Designing a nanobody against a viral YqeY-like protein

The target was a viral YqeY-like protein: MIREKIDNLIKQAMLDKDQPRTEVLRAIKNEFLVYQTAKNAKPLDDAAEIAILNKMMKQRKDSAEQYKQAGRLDLESNEIYEISFISTFLPRKATVEDIENALFEVMLEKGWASIKSGPQIPKKCMGEAIKAAKEKLSNVDGKELSDIVKTYLE

The starting binder was a nanobody (VHH): QVQLQESGGGLVQAGGSLRLSCAASGSISSIAFTGWYRQAPGKQRELLASISNDDLTSYADSVKDRFTISRDNAKNTVYLQINSLKPEDTAVYYCNSDFNEEPGVLDGYWGQGTQVTVSS

The site was a helical surface of the target, where Leu73, Ile80, Tyr81, Ile83, Phe85 and Phe89 lay among the polar residues Lys61, Glu76, Ser77, Ser84 and Thr88. The binder met it with all three CDR loops and framework residue Leu47. Numbering ran sequentially along each chain, not by an antibody scheme. Structures and binding outcomes alike were computer predictions from a model of the interface, not measurements.

Design 1. The first swap was Leu56Asp in CDR2, where the leucine had rested against target Lys61, Ile80 and Ile83. Carrying it, the binder was predicted to bind far worse than the starting design, which remained the running best. No reliable pose emerged. A carboxylate was probably a poor partner for the isoleucines, even with a lysine nearby.

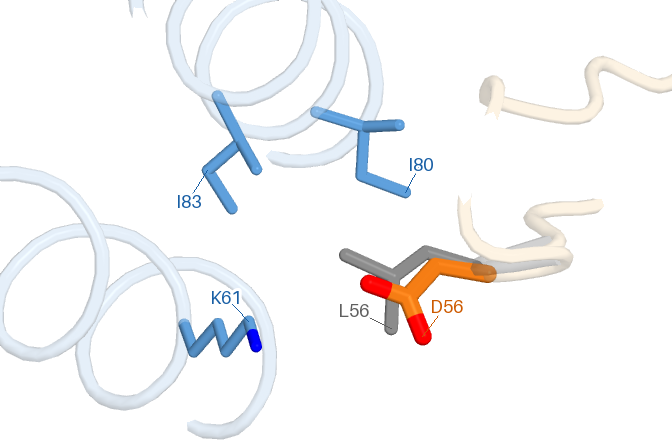
Leu56Asp laid onto the earlier pose, with the old side chain gray, the new one orange, and target Lys61, Ile80 and Ile83 blue. These views use one predicted model apiece and draw its polar contacts as dashes; the text follows the consensus of the predictions, so the two can differ.

Design 2. Asp54Ile and Ser58Asn in CDR2 came with Asp98Gly in CDR3. Binder Ser58 had touched target Glu76, Asp98 had grazed target Tyr81, and Asp54 had lacked a steady partner. With these swaps, predicted binding weakened sharply, and they were dropped. The binder could not be placed with confidence, so no single swap could be blamed.

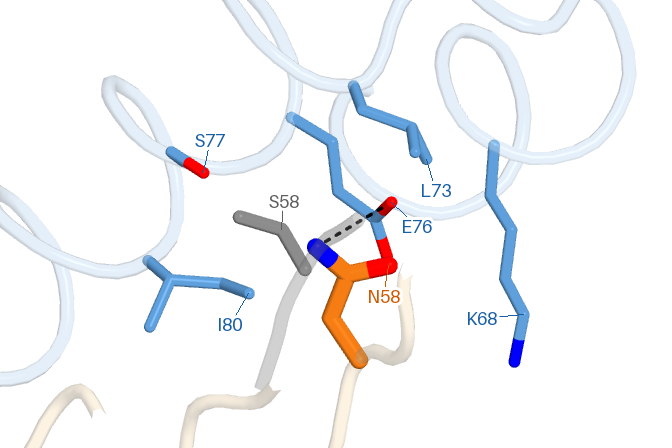
Ser58Asn beside target Lys68, Leu73, Glu76, Ser77 and Ile80.

Design 3. Asn100Arg replaced a CDR3 residue that lay against target Thr88. The variant was expected to bind on par with the running best and was not kept. The arginine still touched Thr88 and hydrogen-bonded to the target backbone there and at Leu90. It also approached target Arg92, whose like charge may have cancelled the gain.

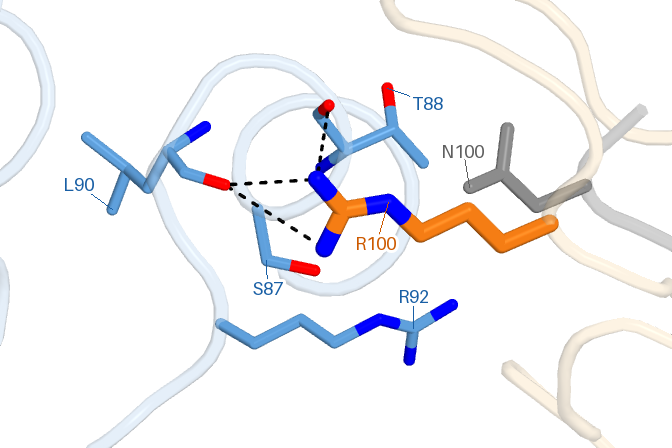
Asn100Arg with target Ser87, Thr88, Leu90 and Arg92.

Design 4. Ser50Ile replaced a CDR2 serine that hydrogen-bonded to target Ser77. With this swap, the computed affinity for the target rose, making a new running best. The isoleucine nestled against target Leu73, Glu76 and Ser77. Binder Thr57 and Ser58 gained hydrogen bonds to target Lys68 and Glu76 respectively, while binder Ala32 lost its bond to target Ser84 and Leu56 lost some packing. Burying more nonpolar surface probably outweighed the losses.

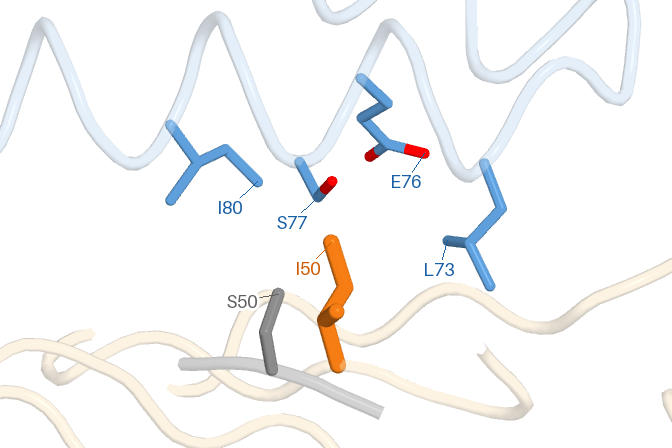
Ser50Ile with target Leu73, Glu76, Ser77 and Ile80.

Design 5. Leu106Ile reshaped a CDR3 side chain that sat against target Tyr81, Ser84 and Phe85. Carrying it, the binder was predicted to bind worse than the running best, so leucine stayed. The isoleucine kept Ser84 and Phe85 but traded Tyr81 for target Thr88. Branching closer to the backbone seemed to cost useful contact with the ring in this setting.

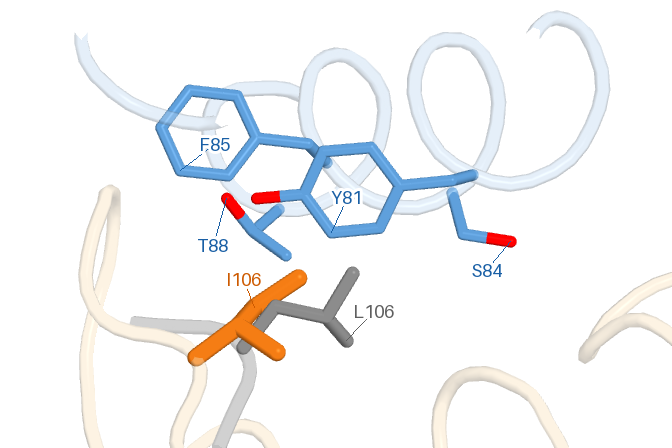
Leu106Ile among target Tyr81, Ser84, Phe85 and Thr88.

Design 6. Phe33Tyr added a hydroxyl to a CDR1 ring that touched target Ile80, Tyr81 and Ser84. With it, modelled binding weakened greatly, and the swap was discarded. There was no trustworthy pose to inspect, but the longer, rigid side chain may have lacked room.

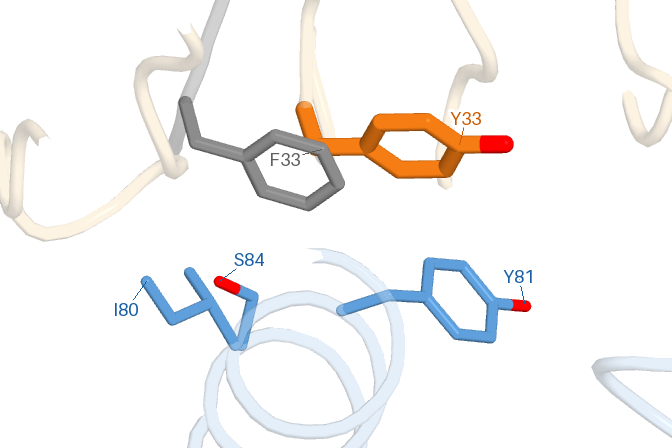
Phe33Tyr near target Ile80, Tyr81 and Ser84.

Design 7. Asp98Leu changed a CDR3 residue that only brushed target Tyr81. The variant was expected to bind more strongly than the running best and took its place. The new leucine packed against Tyr81, and binder Leu106 extended its contacts to target Thr88. A hydrocarbon side chain probably suited the aromatic ring better than a charge that prefers water.

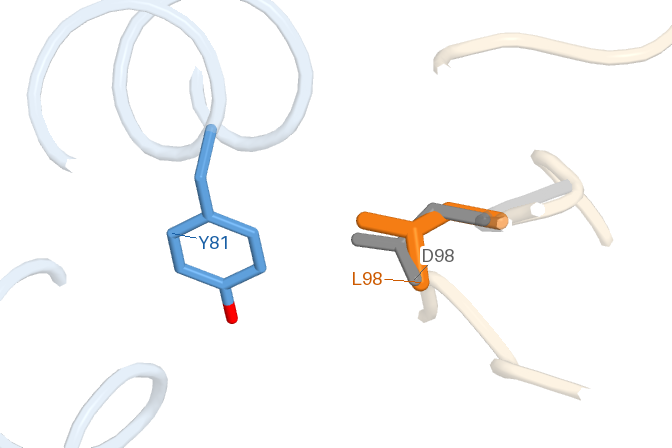
Asp98Leu beside target Tyr81.

Design 8. Ser58Lys replaced the CDR2 serine that now hydrogen-bonded to target Glu76. With this swap, predicted affinity fell steeply, and serine was retained. Although lysine can pair with glutamate, no dependable pose was found. The position may have needed a small side chain more than a complementary charge.

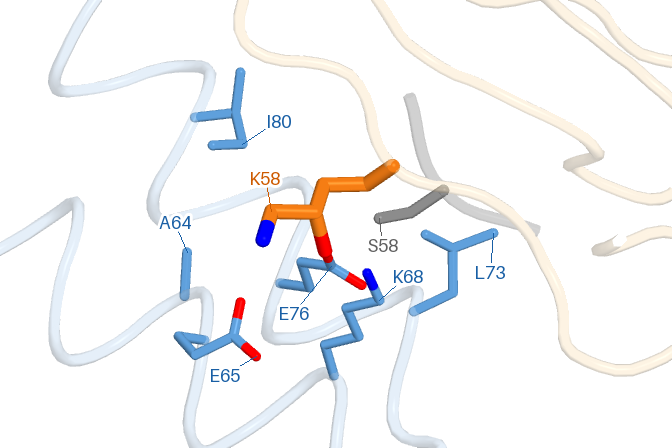
Ser58Lys with nearby target residues, including Lys68, Leu73 and Glu76.

Design 9. Ser52Val in CDR2 was combined with Asn100Leu and Pro103Gln in CDR3. The serine had skimmed target Ile80, while the asparagine and proline had leaned on target Thr88 and Phe89 respectively. Carrying all three, the binder was predicted to bind far worse than the running best, and none was kept. Its placement was uncertain. Losing proline may have loosened the loop, though the effects could not be separated.

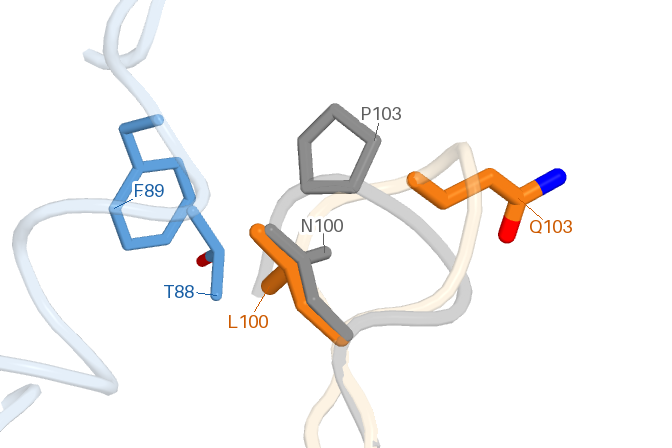
Pro103Gln and Asn100Leu laid onto the earlier pose, with target Thr88 and Phe89.

Design 10. Glu102Gly, Leu106Ile and Asp107Val all fell in CDR3. The leucine had contacted target Tyr81, Ser84, Phe85 and Thr88, the glutamate had grazed Thr88, and the aspartate had made no lasting contact. With these swaps, computed binding held steady, and the running best was unchanged. Binder positions 102 and 107 stayed peripheral, and Ser58 gained contact with target Lys68. Unlike in design 5, the isoleucine kept Tyr81, perhaps explaining why it was tolerated here.

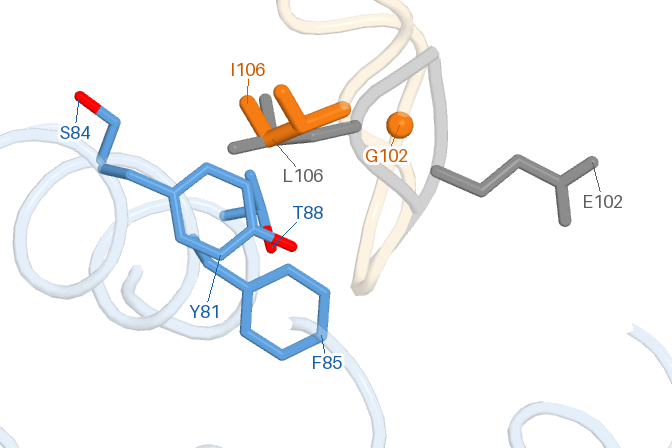
Leu106Ile and Glu102Gly with target Tyr81, Ser84, Phe85 and Thr88.

Design 11. Ile50Asn, Asn53Thr and Ser58Tyr altered CDR2. The isoleucine had covered target Leu73, Glu76 and Ser77, the serine had bonded to Glu76, and binder Asn53 had no regular partner. The variant was expected to bind far more weakly than the running best and was set aside. No convincing pose emerged. Lost nonpolar packing at position 50 and added bulk at 58 were both plausible causes.

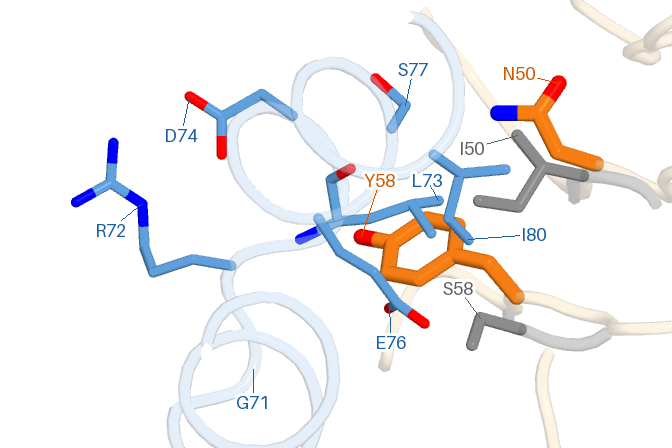
Ser58Tyr and Ile50Asn laid onto the earlier pose, with target residues including Leu73, Glu76 and Ser77.

Design 12. Gly104Phe replaced a CDR3 glycine whose backbone hydrogen-bonded to target Thr88. With this swap, modelled affinity fell sharply, so glycine stayed. The ring only brushed target Leu9 and Phe89, and the hydrogen bond disappeared. Binder Asn100 also lost target Thr88, and binder Leu106 lost target Tyr81. Despite gains elsewhere, the loop probably depended on glycine's small size or backbone freedom.

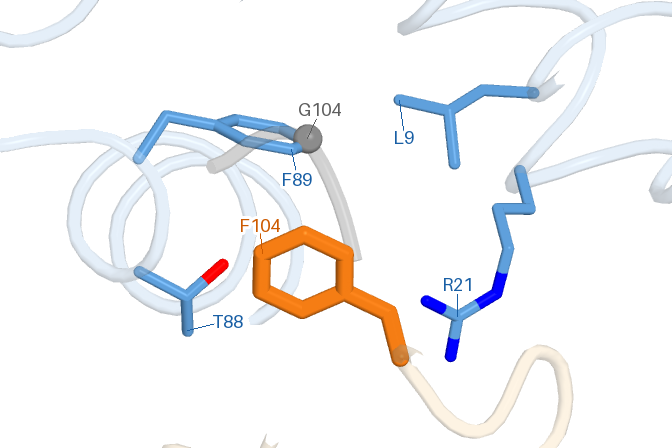
Gly104Phe with target Leu9, Arg21, Thr88 and Phe89, the old binder laid onto the new pose.

Design 13. Leu106His changed the binder leucine lying against target Tyr81, Ser84, Phe85 and Thr88. Carrying it, the binder was predicted to bind worse than the running best, and the swap was dropped. The histidine left that patch and made only glancing contact with target Arg21, while binder Asn100 lost Thr88. A polar ring presumably fitted the patch less well than an aliphatic chain.

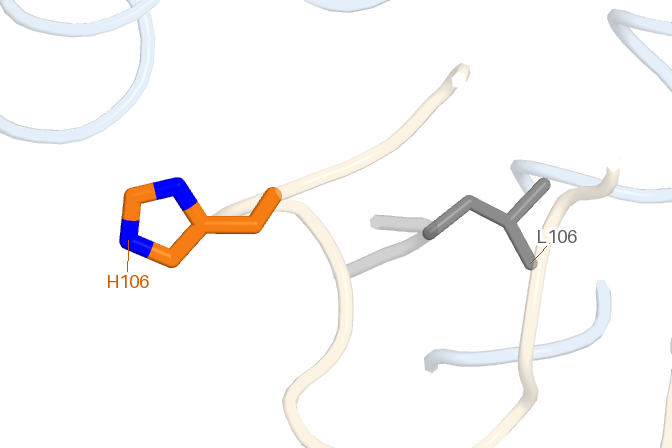
Leu106His, with the old binder laid onto the new pose.

Design 14. Ser52Phe enlarged a CDR2 residue that scarcely reached target Ile80. With it, predicted binding held steady, and the swap was not carried forward. The ring settled against target Ile80 and Ile83, a seemingly good chemical match. The contacts did not explain the lack of benefit.

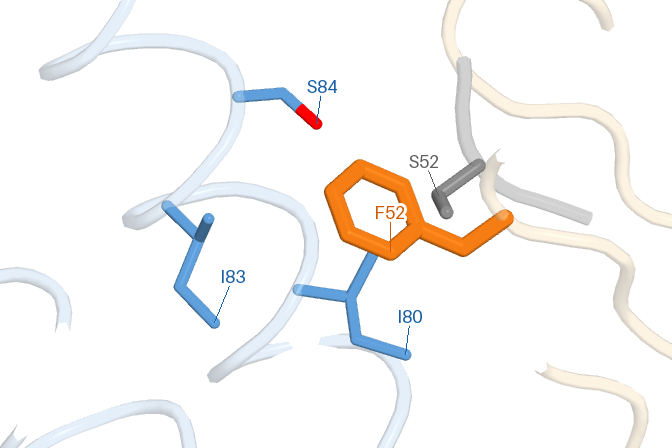
Ser52Phe beside target Ile80, Ile83 and Ser84.

Design 15. Ile50Trp came with Glu102Gln and Leu106Gln. The isoleucine had touched target Leu73, Glu76 and Ser77, the leucine had covered the patch around target Tyr81 and Phe85, and the glutamate had skimmed target Thr88. The variant was expected to bind far more weakly than the running best and was discarded. It had no reliable pose. Crowding at position 50 or polarity at 106 could have contributed.

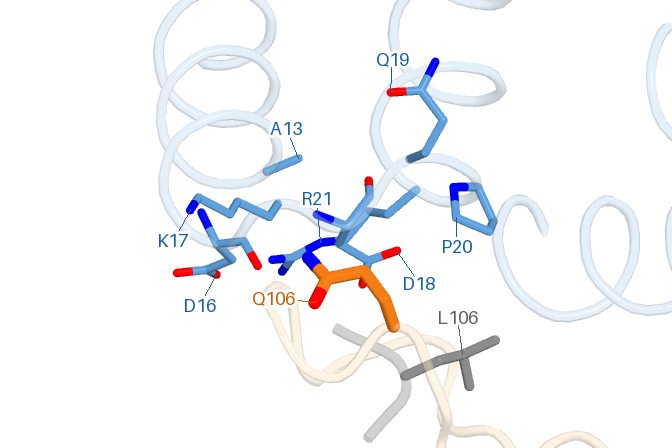
Leu106Gln laid onto the earlier pose, with target Ala13 and Asp16 through Arg21.

Design 16. Phe33Gln, Ile50Leu and Asp107Asn changed one residue in each CDR. The phenylalanine had by now rested on target Ser77 and Ile80, and the isoleucine on target Leu73, Glu76 and Ser77, while the aspartate had no steady contact. With these swaps, computed affinity rose, and all three were kept. Binder Gln33 hydrogen-bonded to target Ser84, Leu50 packed against target Ser77 and Ile80, and Asn107 remained unengaged. Leucine may have taken over the ring's packing while glutamine, more flexible than tyrosine, found a polar partner, but none of these swaps was tested alone.

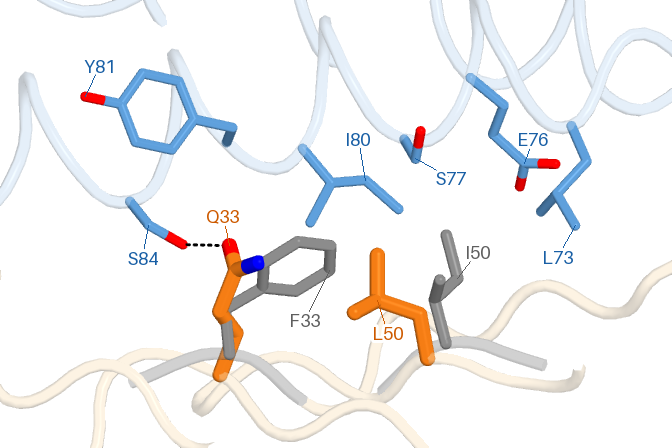
Ile50Leu and Phe33Gln with target residues including Ser77, Ile80 and Ser84.

Design 16 was the best overall: QVQLQESGGGLVQAGGSLRLSCAASGSISSIAQTGWYRQAPGKQRELLALISNDDLTSYADSVKDRFTISRDNAKNTVYLQINSLKPEDTAVYYCNSLFNEEPGVLNGYWGQGTQVTVSS

It differed from the start by Phe33Gln, Ser50Leu, Asp98Leu and Asp107Asn. It was predicted to bind far better than the starting nanobody, with moderate confidence in the modelled interface.

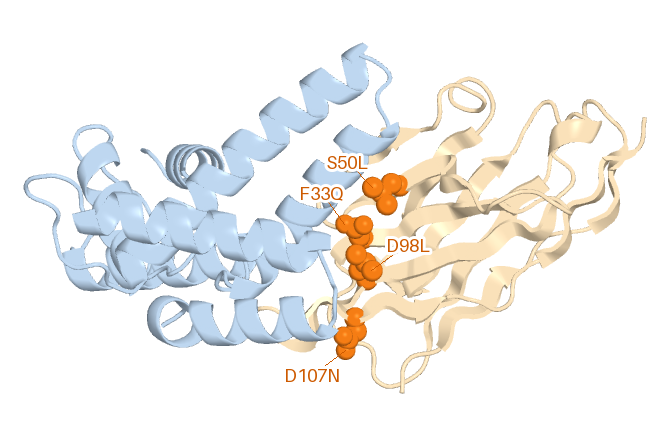
The final complex, with the target pale blue, the binder pale orange and the side chains that differ from the start as orange spheres.

Against this target, the predictions favored medium-sized aliphatic side chains on the binder: leucine or isoleucine at position 50 over target Ser77, leucine at 98 on target Tyr81, and leucine at 106 across target Tyr81, Ser84, Phe85 and Thr88. They also favored keeping binder Leu56, a small Ser58 beside target Glu76, and Gly104 for its backbone bond to Thr88. In the final model, binder Leu47, Asn100 and Pro103 added packing, while Gln33, Asp54 and the Thr57 backbone made polar links to target Ser84, Lys61 and Lys68 respectively.

The predictions argued against aspartate at binder position 56, tyrosine at 33, bulk at 58 or 104, and polar side chains at 106. Asparagine and tryptophan at 50 were suspect too, though seen only in combinations. Extra contacts at 52 or 100 did not by themselves improve predicted binding.